Engineer: The target is a thermostable hemolysin from Streptomyces: MEIAIVQSGTPEYQEARTFAQHAYRKAYGATTAPSPDRFVTVREAPGGPIAACAGLTGPGSRGFFSENYLGAPVERVLASVVEAAPERDEVVEVGPLAGSGGAGGELIRLLPIIAWCQGKRFILATVTDKVERSMAGAGVPFLPLRQATTHWMDEVTRADWGTYYDRSPTTGVVPLDSIGRLINSLTGRYNFVELAVRTLVGTAQEVSGAHA

The starting binder is a nanobody of 125 residues: EVQLVESGGGLVQPGGSLRLSCAASGFTFSDYGMSWVRQAPGKGLEWIGRIRTDGSTKYNPSLKSLVTISRDNSKNTLYLQMNSLRAEDTATYYCARLLTRRDLRNLPGGTPLYWGQGTTVTVSS

Here is the predicted structure of the unmutated complex.
């Protein structure tokens, strides 16, 4: 099983984007064009086809997509419900989330760890009932904040989502305060030598001594 | 059973002031941070501010000059003082008990959010 973080502007990014678009078209009849900052991909074998993927988006000038359902910045919504609200750069948005079977389940377990390694305190996500149940089954905590409704969407945008909203999506957060429990639940399932993701970025800058 | 009951809402003229109260019961009030939020008609929820157990406050920057949050632990009561009220301050106001870091660590699929029923403030001339 191979897990990778893939950057915008690479062939691997476009492969993940196409996988997510296909999955959403198949499941919902959706014609959305996701553009997250990065994808996390899962392949069952090195060099094989993508079996699951998820988009990761940091804060930006446009805001997080899921903030449209909240009606307010996520850090202000969280300030109303948690004692120590995050700064905006401590939040990462997950979406789209696509995959099936075991690979989808593994991705759900790994996303909190990846986000925590990147200094995040919360994952912002809008999830269907099915994904929420999968998160619960995987021991990934989810704090629901608001039902995701479409009243803010124009007709063209709503049509792009097909039947997605028939799945009762909920916008909420995964608090990473429980990361120790999540890491313990993964003991013996994964080898986390992929903490080198941050090292790979640093290696790109420090590669001045390395030769191809 | 955790209960939060807001009161003190009503009709007030523009430029007026109003003090809202939130009566807390069913938990040790002094152990928890508290927040105020509001919802104007047809709008999303807007965070006003929060007060920690040590009395320290933080406010929504857009409201900071208009509001003051305080608490009286001997009366199990949270307060919101609002000044120089404007028509856009017309909303339902809610108090909420904040989730602690321990609550977040022990969140096995939905620690309840504890919000009051709200009290309505109408600013109209």
């Amino acid at each position: 099983m191979e897990i990778a973080i893939v950057q915008s502007g690479t062939p691997e990014y476009q492969e993940a984007r196409t996988f997510a678009q296909h999955a959403y078209r198949k499941a919902y009849g959706a014609t959305t064009a996701p553009s997250p900052d990065r994808f996390v991909t899962v392949r069952e074998a090195p060099g094989g086809p993508i079996a699951a993927c998820a988009g990761l988006t940091g804060p930006g000038s446009r805001g997080f997509f899921s903030e449209n359902y909240l009606g307010a910045p996520v850090e202000r919504v969280l300030a109303s419900v948690v004692e120590a609200a995050p700064e905006r750069d401590e939040v990462v948005e997950v979406g789209p989330l696509a995959g099936s079977g075991g690979a989808g389940g593994e991705l759900i377990r790994l996303l909190p760890i990846i986000a925590w390694c990147q200094g995040k305190r919360f994952i912002l996500a809008t999830v269907t009932d099915k994904v929420e149940r999968s998160m619960a089954g995987a021991g990934v905590p989810f704090l629901p904040l608001r039902q995701a409704t479409t009243h803010w969407m124009d007709e063209v945008t709503r049509a792009d989502w097909g039947t997605y909203y028939d799945r009762s999506p909920t916008t909420g957060v995964v608090p990473l305060d429980s990361i120790g429990r999540l890491i313990n639940s993964l003991t013996g399932r994964y080898n986390f030598v992929e903490l080198a993701v941050r090292t790979l970025v640093g290696t790109a800058q420090e590669v001045s001594g390395a030769h191809a | 059973e955790v209960q939060l009951v807001e009161s003190g809402g009503g009709l007030v003229q523009p430029g007026g002031s109003l003090r809202l109260s939130c009566a807390a019961s069913g938990f040790t009030f002094s152990d928890y941070g508290m927040s105020w939020v509001r919802q104007a008609p047809g709008k999303g929820l807007e965070w006003i501010g929060r007060i920690r157990t040590d009395g320290s406050t933080k406010y929504n920057p857009s409201l900071k000059s208009l509001v003051t949050i305080s608490r009286d632990n001997s009366k199990n009561t949270l307060y919101l003082q609002m000044n120089s009220l404007r028509a856009e301050d017309t909303a339902t106001y809610y108090c909420a008990r904040l989730l602690t870091r321990r609550d977040l660590r022990n969140l096995p699929g939905g620690t309840p959010l504890y919000w009051g029923q709200g009290t309505t403030v109408t600013v109209s001339s």

Where do they meet?

Analyst: The structures are computed, and every effect reflects a prediction model's rating of the interface, with nothing measured. Numbering is sequential along each chain and follows no antibody scheme.

The site centers on target residues A79 to E83, where a helix runs into a loop. The binder's S35 in CDR1 and framework W47 hydrogen bond to the target backbone at S80 and A79, respectively, while framework V37 and W115 rest against target S80 and V81. CDR3 supplies leucines that cover a hydrophobic patch including target V81, V82, L143 and P175, and its R101 forms a salt bridge with target D177.

Engineer: The first trial changes T to L at position 111 in CDR3, where threonine grazes target L143. Does the variant lose or gain affinity?

Analyst: Neither, by the prediction. Leucine only brushes target F142 and P144, and the binder's R101 loses its salt bridge. The position seems too peripheral for a larger hydrophobic side chain to bury much surface. The starting design remains the current lead.

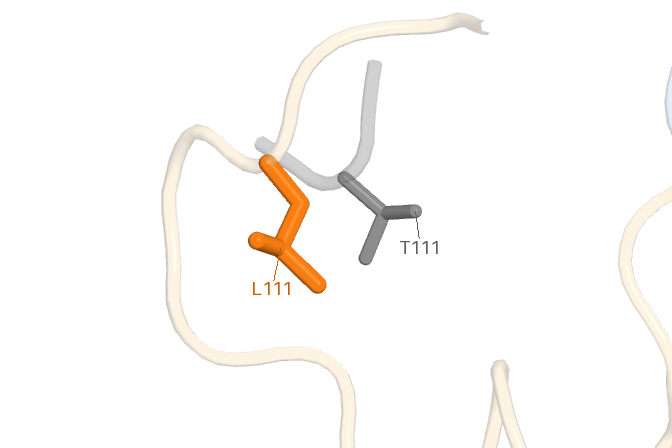
T to L at position 111, with the old side chain gray and the new one orange; target residues, blue in close-ups, are too distant to be drawn here. Throughout, dashed lines are the polar contacts of just the one model drawn; some don't hold up in repeat predictions, and the text doesn't count them.

Engineer: T100 in CDR3 makes only glancing contact with target E83. Tell me what T to G at position 100 does to affinity.

Analyst: It lowers predicted affinity sharply, and the change is dropped. No reliable pose emerges, so there are no new contacts to read. Glycine may make the loop too flexible beside binder residue 99, which bonds to the target backbone.

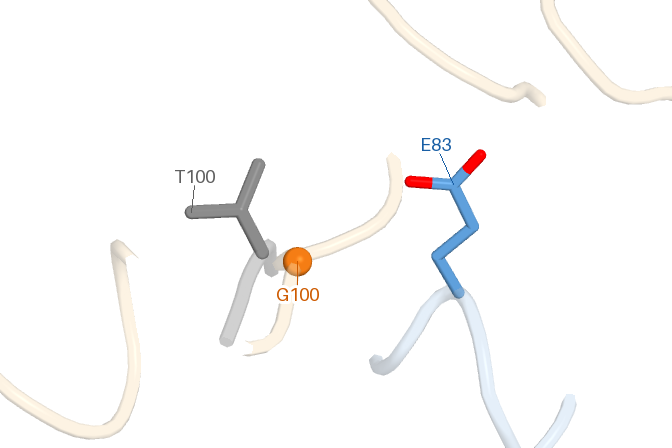
T to G at position 100, with target E83.

Engineer: P108 in CDR3 has no consistent contact with the target. Is P to R at position 108 tolerated without loss of affinity?

Analyst: Yes, and predicted affinity even improves, making this the current lead. Arginine lies against target R181, while binder S35 loses its packing against target S80. Two nearby positive charges would normally repel, so the contacts don't readily explain the gain. The added packing or the release of proline's backbone constraint may contribute.

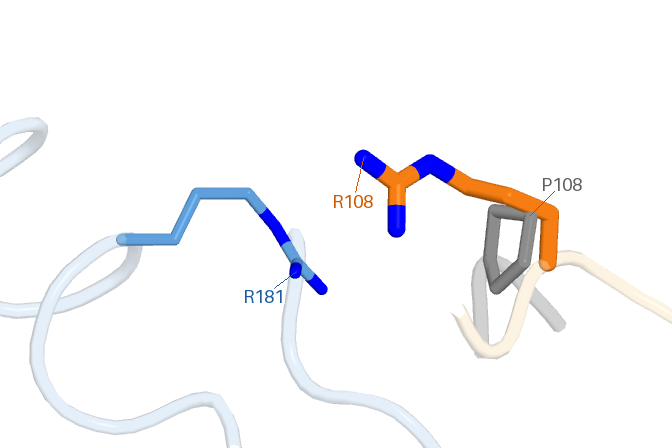
P to R at position 108, with target R181.

Engineer: L99 in CDR3 makes backbone hydrogen bonds with target V81 and E83 and sits against target V82 and L143. Imagine the current lead with only L to Y at position 99. How would its affinity compare?

Analyst: Expected affinity is roughly unchanged, so leucine stays. Tyrosine keeps the same contacts, and binder S35 regains its packing against target S80. Any benefit from the ring may be offset by bringing a hydroxyl to a hydrophobic patch.

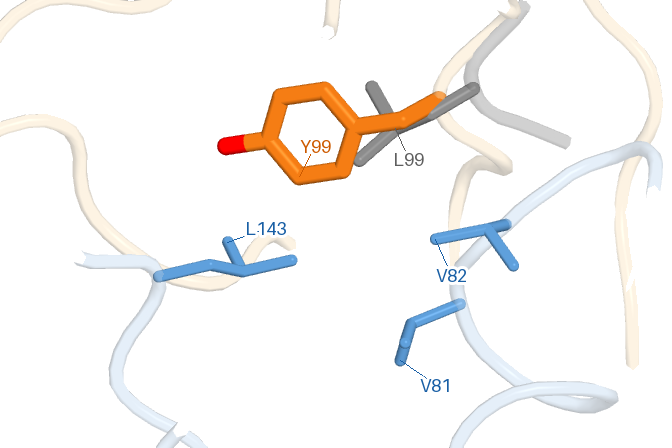
L to Y at position 99, with target V81, V82 and L143.

Engineer: Take that same leucine, against target V82 and L143. Does L to F at position 99 make the binder weaker?

Analyst: No, it is predicted to be stronger, and it becomes the current lead, carrying R108 along. Phenylalanine preserves leucine's contacts. Binder S35 again packs against target S80, and binder T111 gains a backbone hydrogen bond with target F142. A ring without a hydroxyl probably suits this nonpolar surface better than either leucine or tyrosine.

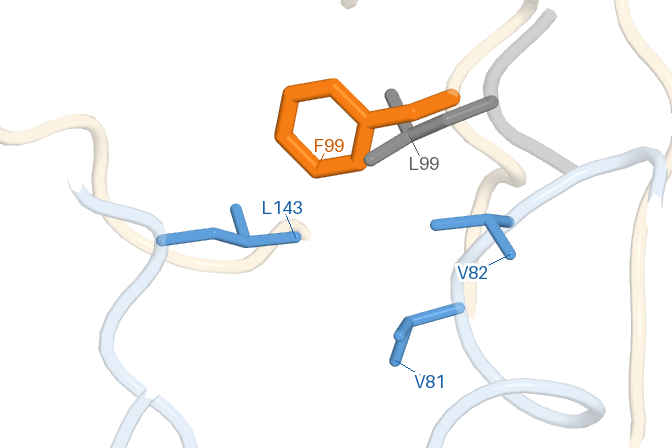
L to F at position 99, with target V81, V82 and L143.

Engineer: G33 in CDR1 has no lasting contact with the target. Does G to S at position 33 bring a loss or a gain in affinity?

Analyst: Neither is predicted, and glycine stays. Serine touches target E83 and hydrogen bonds to it. Binder F99 adds contact with target V81, while binder S35 loses packing against target S80. The new hydrogen bond may do little more than replace bonds to water.

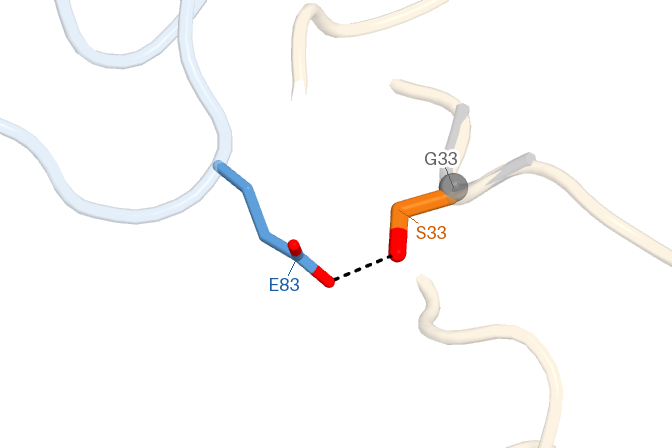
G to S at position 33, with target E83.

Engineer: R101 in CDR3 forms the salt bridge with target D177. What does R to N at position 101 do to affinity?

Analyst: It lowers computed affinity, so arginine is kept. Asparagine only skims target E83, A84 and D177. Binder L104 and R105 both lose their packing against target D177, though R105 picks up target S178, and binder T111 loses its backbone bond. A short, neutral side chain cannot replace the charge pair, which probably also holds the neighboring loop residues in place.

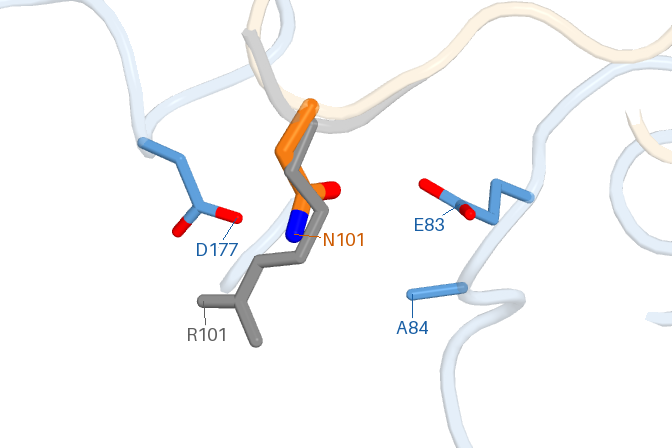
R to N at position 101, with target E83, A84 and D177.

Engineer: L104 in CDR3 nestles among target V82, F122, P175 and D177. Can the binder take L to K at position 104 without losing affinity?

Analyst: No, the predicted loss is large, and the change is discarded. The variant cannot be placed on the target with confidence. Despite the nearby aspartate, this pocket is mostly hydrophobic, and burying a charge there is likely costly.

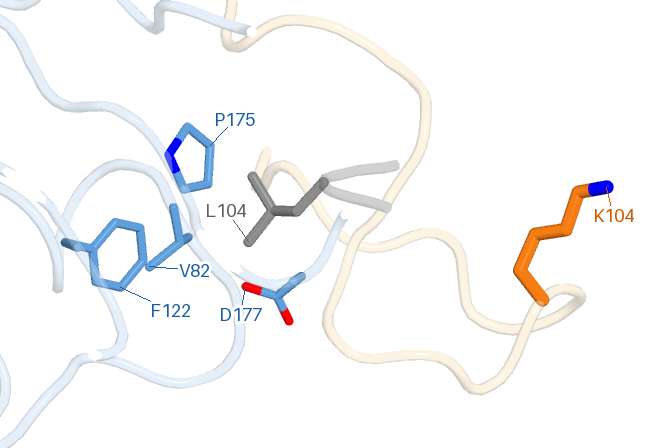
L to K at position 104, laid onto the earlier design's pose, with target V82, F122, P175 and D177.

Engineer: S35 in CDR1 touches target S80 and hydrogen bonds to its backbone. Suppose a variant differs from the current lead only by S to D at position 35. How does it compare?

Analyst: Its modelled affinity is lower, so serine stays. Aspartate scarcely reaches target A79 and S80. Binder V37 loses contact with target S80, and binder W47 loses its bond and packing with target A79. New contacts from binder R50 to target A79 and binder F99 to target V81 don't compensate. Serine can donate a hydrogen bond to a backbone carbonyl, whereas charged aspartate cannot, which may explain the disruption.

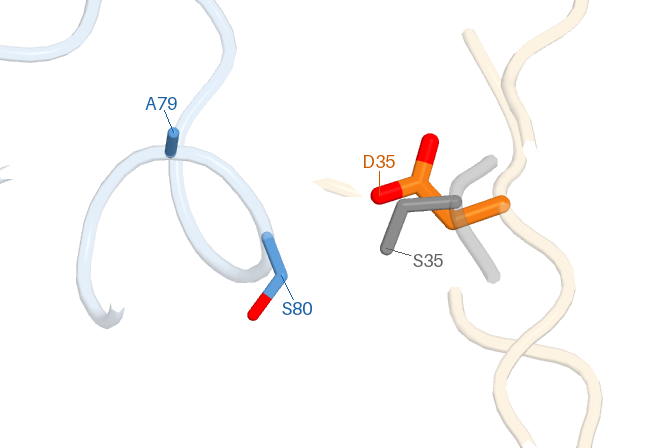
S to D at position 35, with target A79 and S80.

Engineer: G109 in CDR3 shares a backbone hydrogen bond with target F142. Does G to P at position 109 weaken binding?

Analyst: No, predicted binding is stronger, and P109 joins F99 and R108 in the current lead. Proline rests against A136 in a target helix, while binder residues 109 and 111 both lose their backbone bonds to target F142. The new packing and a stiffer loop plausibly outweigh those bonds.

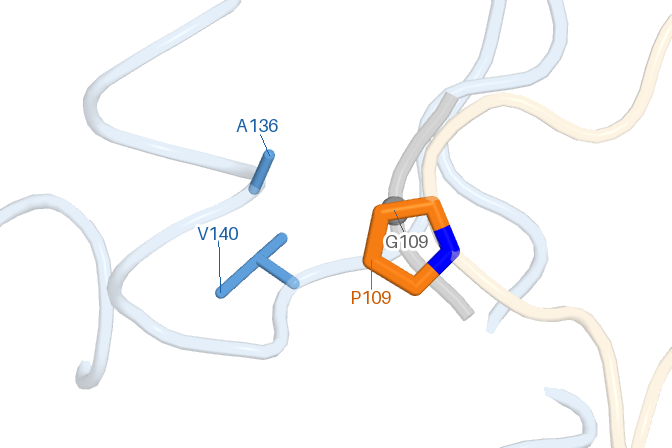
G to P at position 109, with target A136 and V140.

Engineer: Binder F99 lies against target V82 and L143, with backbone bonds to target V81 and E83. Does the variant with F to Y at position 99 gain or lose affinity?

Analyst: It loses affinity in the prediction, so phenylalanine stays. Tyrosine makes the same contacts, which leaves the loss unexplained by them. A cost for partly burying the hydroxyl would fit both this trial and tyrosine's earlier failure to improve on leucine.

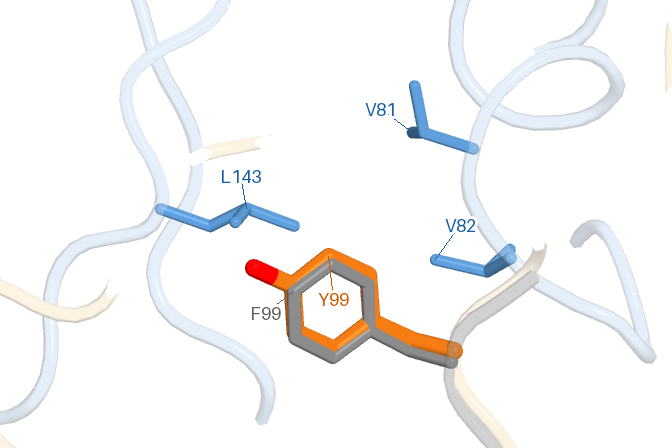
F to Y at position 99, with target V81, V82 and L143.

Engineer: Binder L104 still sits among target V82, F122, P175 and D177. Tell me how L to P at position 104 affects affinity.

Analyst: Predicted affinity falls steeply, with no dependable pose, and leucine is retained. Proline probably underfills the pocket and may distort the loop. Together with the lysine result, this suggests a need for both leucine's reach and its nonpolar character.

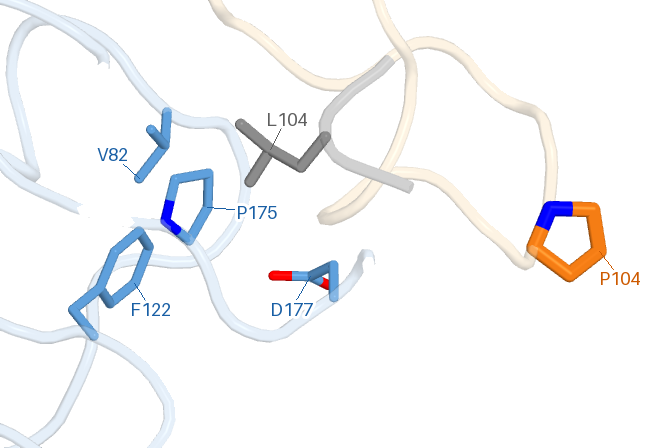
L to P at position 104, laid onto the earlier design's pose, with target V82, F122, P175 and D177.

Engineer: With P109 in place, binder S35 keeps its bond and packing with target S80. Is S to D at position 35 tolerated in this background?

Analyst: No, the expected loss of affinity is large this time, and serine stays. Aspartate retains only a faint contact with target A79. Binder R50 again bonds to that residue's backbone, but binder W47 stops packing against it. Farther off, binder L104 loses target F122, binder L107 loses a hydrogen bond to target R181, and binder R108 comes close to that arginine's like charge. A poor fit here appears to unsettle CDR3 as well.

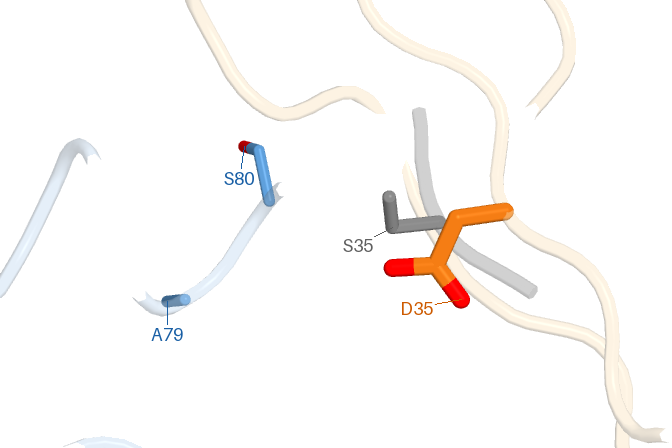
S to D at position 35, with target A79 and S80.

Engineer: Picture the current lead with only F to N at position 99, replacing the ring that covers target V82 and L143. How would affinity compare?

Analyst: It is predicted to be lower, and the change is not kept. Asparagine preserves the backbone bonds and the contact with target V82, and adds a hydrogen bond to the backbone of target V81, but loses target L143. Binder L45 gains a backbone bond with target L70, while binder L107 loses its bond to target R181. Hydrophobic coverage seems to matter more here than extra hydrogen bonding.

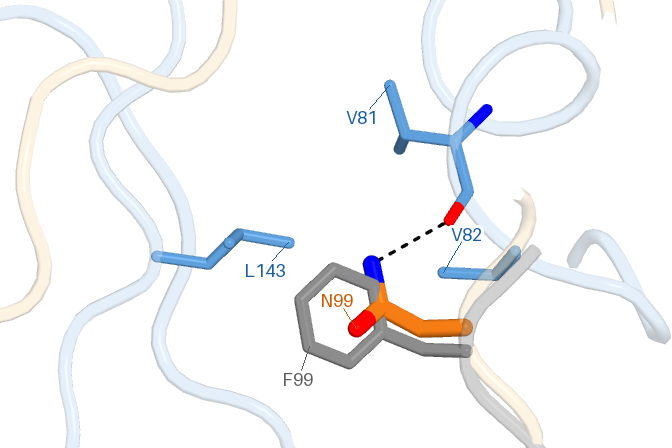
F to N at position 99, with target V81, V82 and L143.

Engineer: R97, at the base of CDR3, only grazes target V81. Does R to G at position 97 make this a weaker binder?

Analyst: Yes, far weaker by the prediction, so arginine stays. Glycine still grazes target V81, and binder V37 loses its packing against target S80. That hardly accounts for so large an effect. Arginine may support the shape of CDR3, which glycine would loosen.

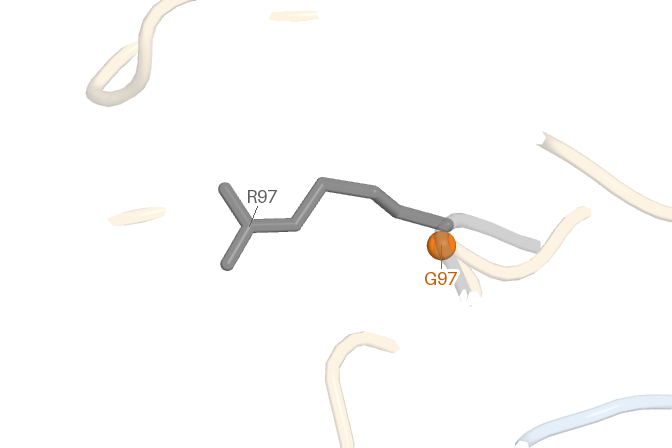
R to G at position 97, with no target residue near enough to be drawn.

Engineer: Which design comes out best overall?

Analyst: The one combining L to F at position 99, P to R at position 108 and G to P at position 109. It is predicted to bind far better than the starting design, and its interface is modelled with confidence.

Its sequence is: EVQLVESGGGLVQPGGSLRLSCAASGFTFSDYGMSWVRQAPGKGLEWIGRIRTDGSTKYNPSLKSLVTISRDNSKNTLYLQMNSLRAEDTATYYCARLFTRRDLRNLRPGTPLYWGQGTTVTVSS

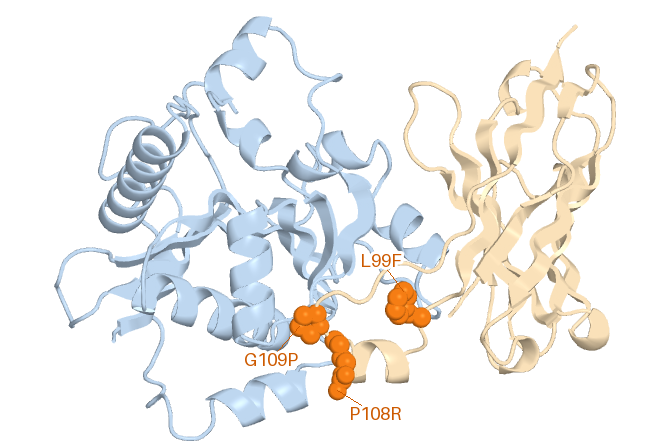
The whole final complex, with the target pale blue, the binder pale orange and the side chains that differ from the start as orange spheres.

Engineer: What does this target want from a binder?

Analyst: The predictions favor a CDR3 that covers the hydrophobic patch, with phenylalanine at position 99 against target V82 and L143, and leucine at 104 against target V82, F122 and P175. They favor arginine at 101 to pair with target D177, proline at 109 against target A136 and, for less clear reasons, arginine at 108. At the end of the target helix, they favor a small, neutral serine at binder position 35. Binder V37, W47, L98, L107, L113 and W115 supply further packing, though no trial varies them.

The predictions argue against aspartate at binder position 35, lysine or proline at 104, trading F99 for a more polar residue, and giving up R101. They also disfavor glycine at 97 or 100, where side chains that hardly meet the target may still hold the loop in shape.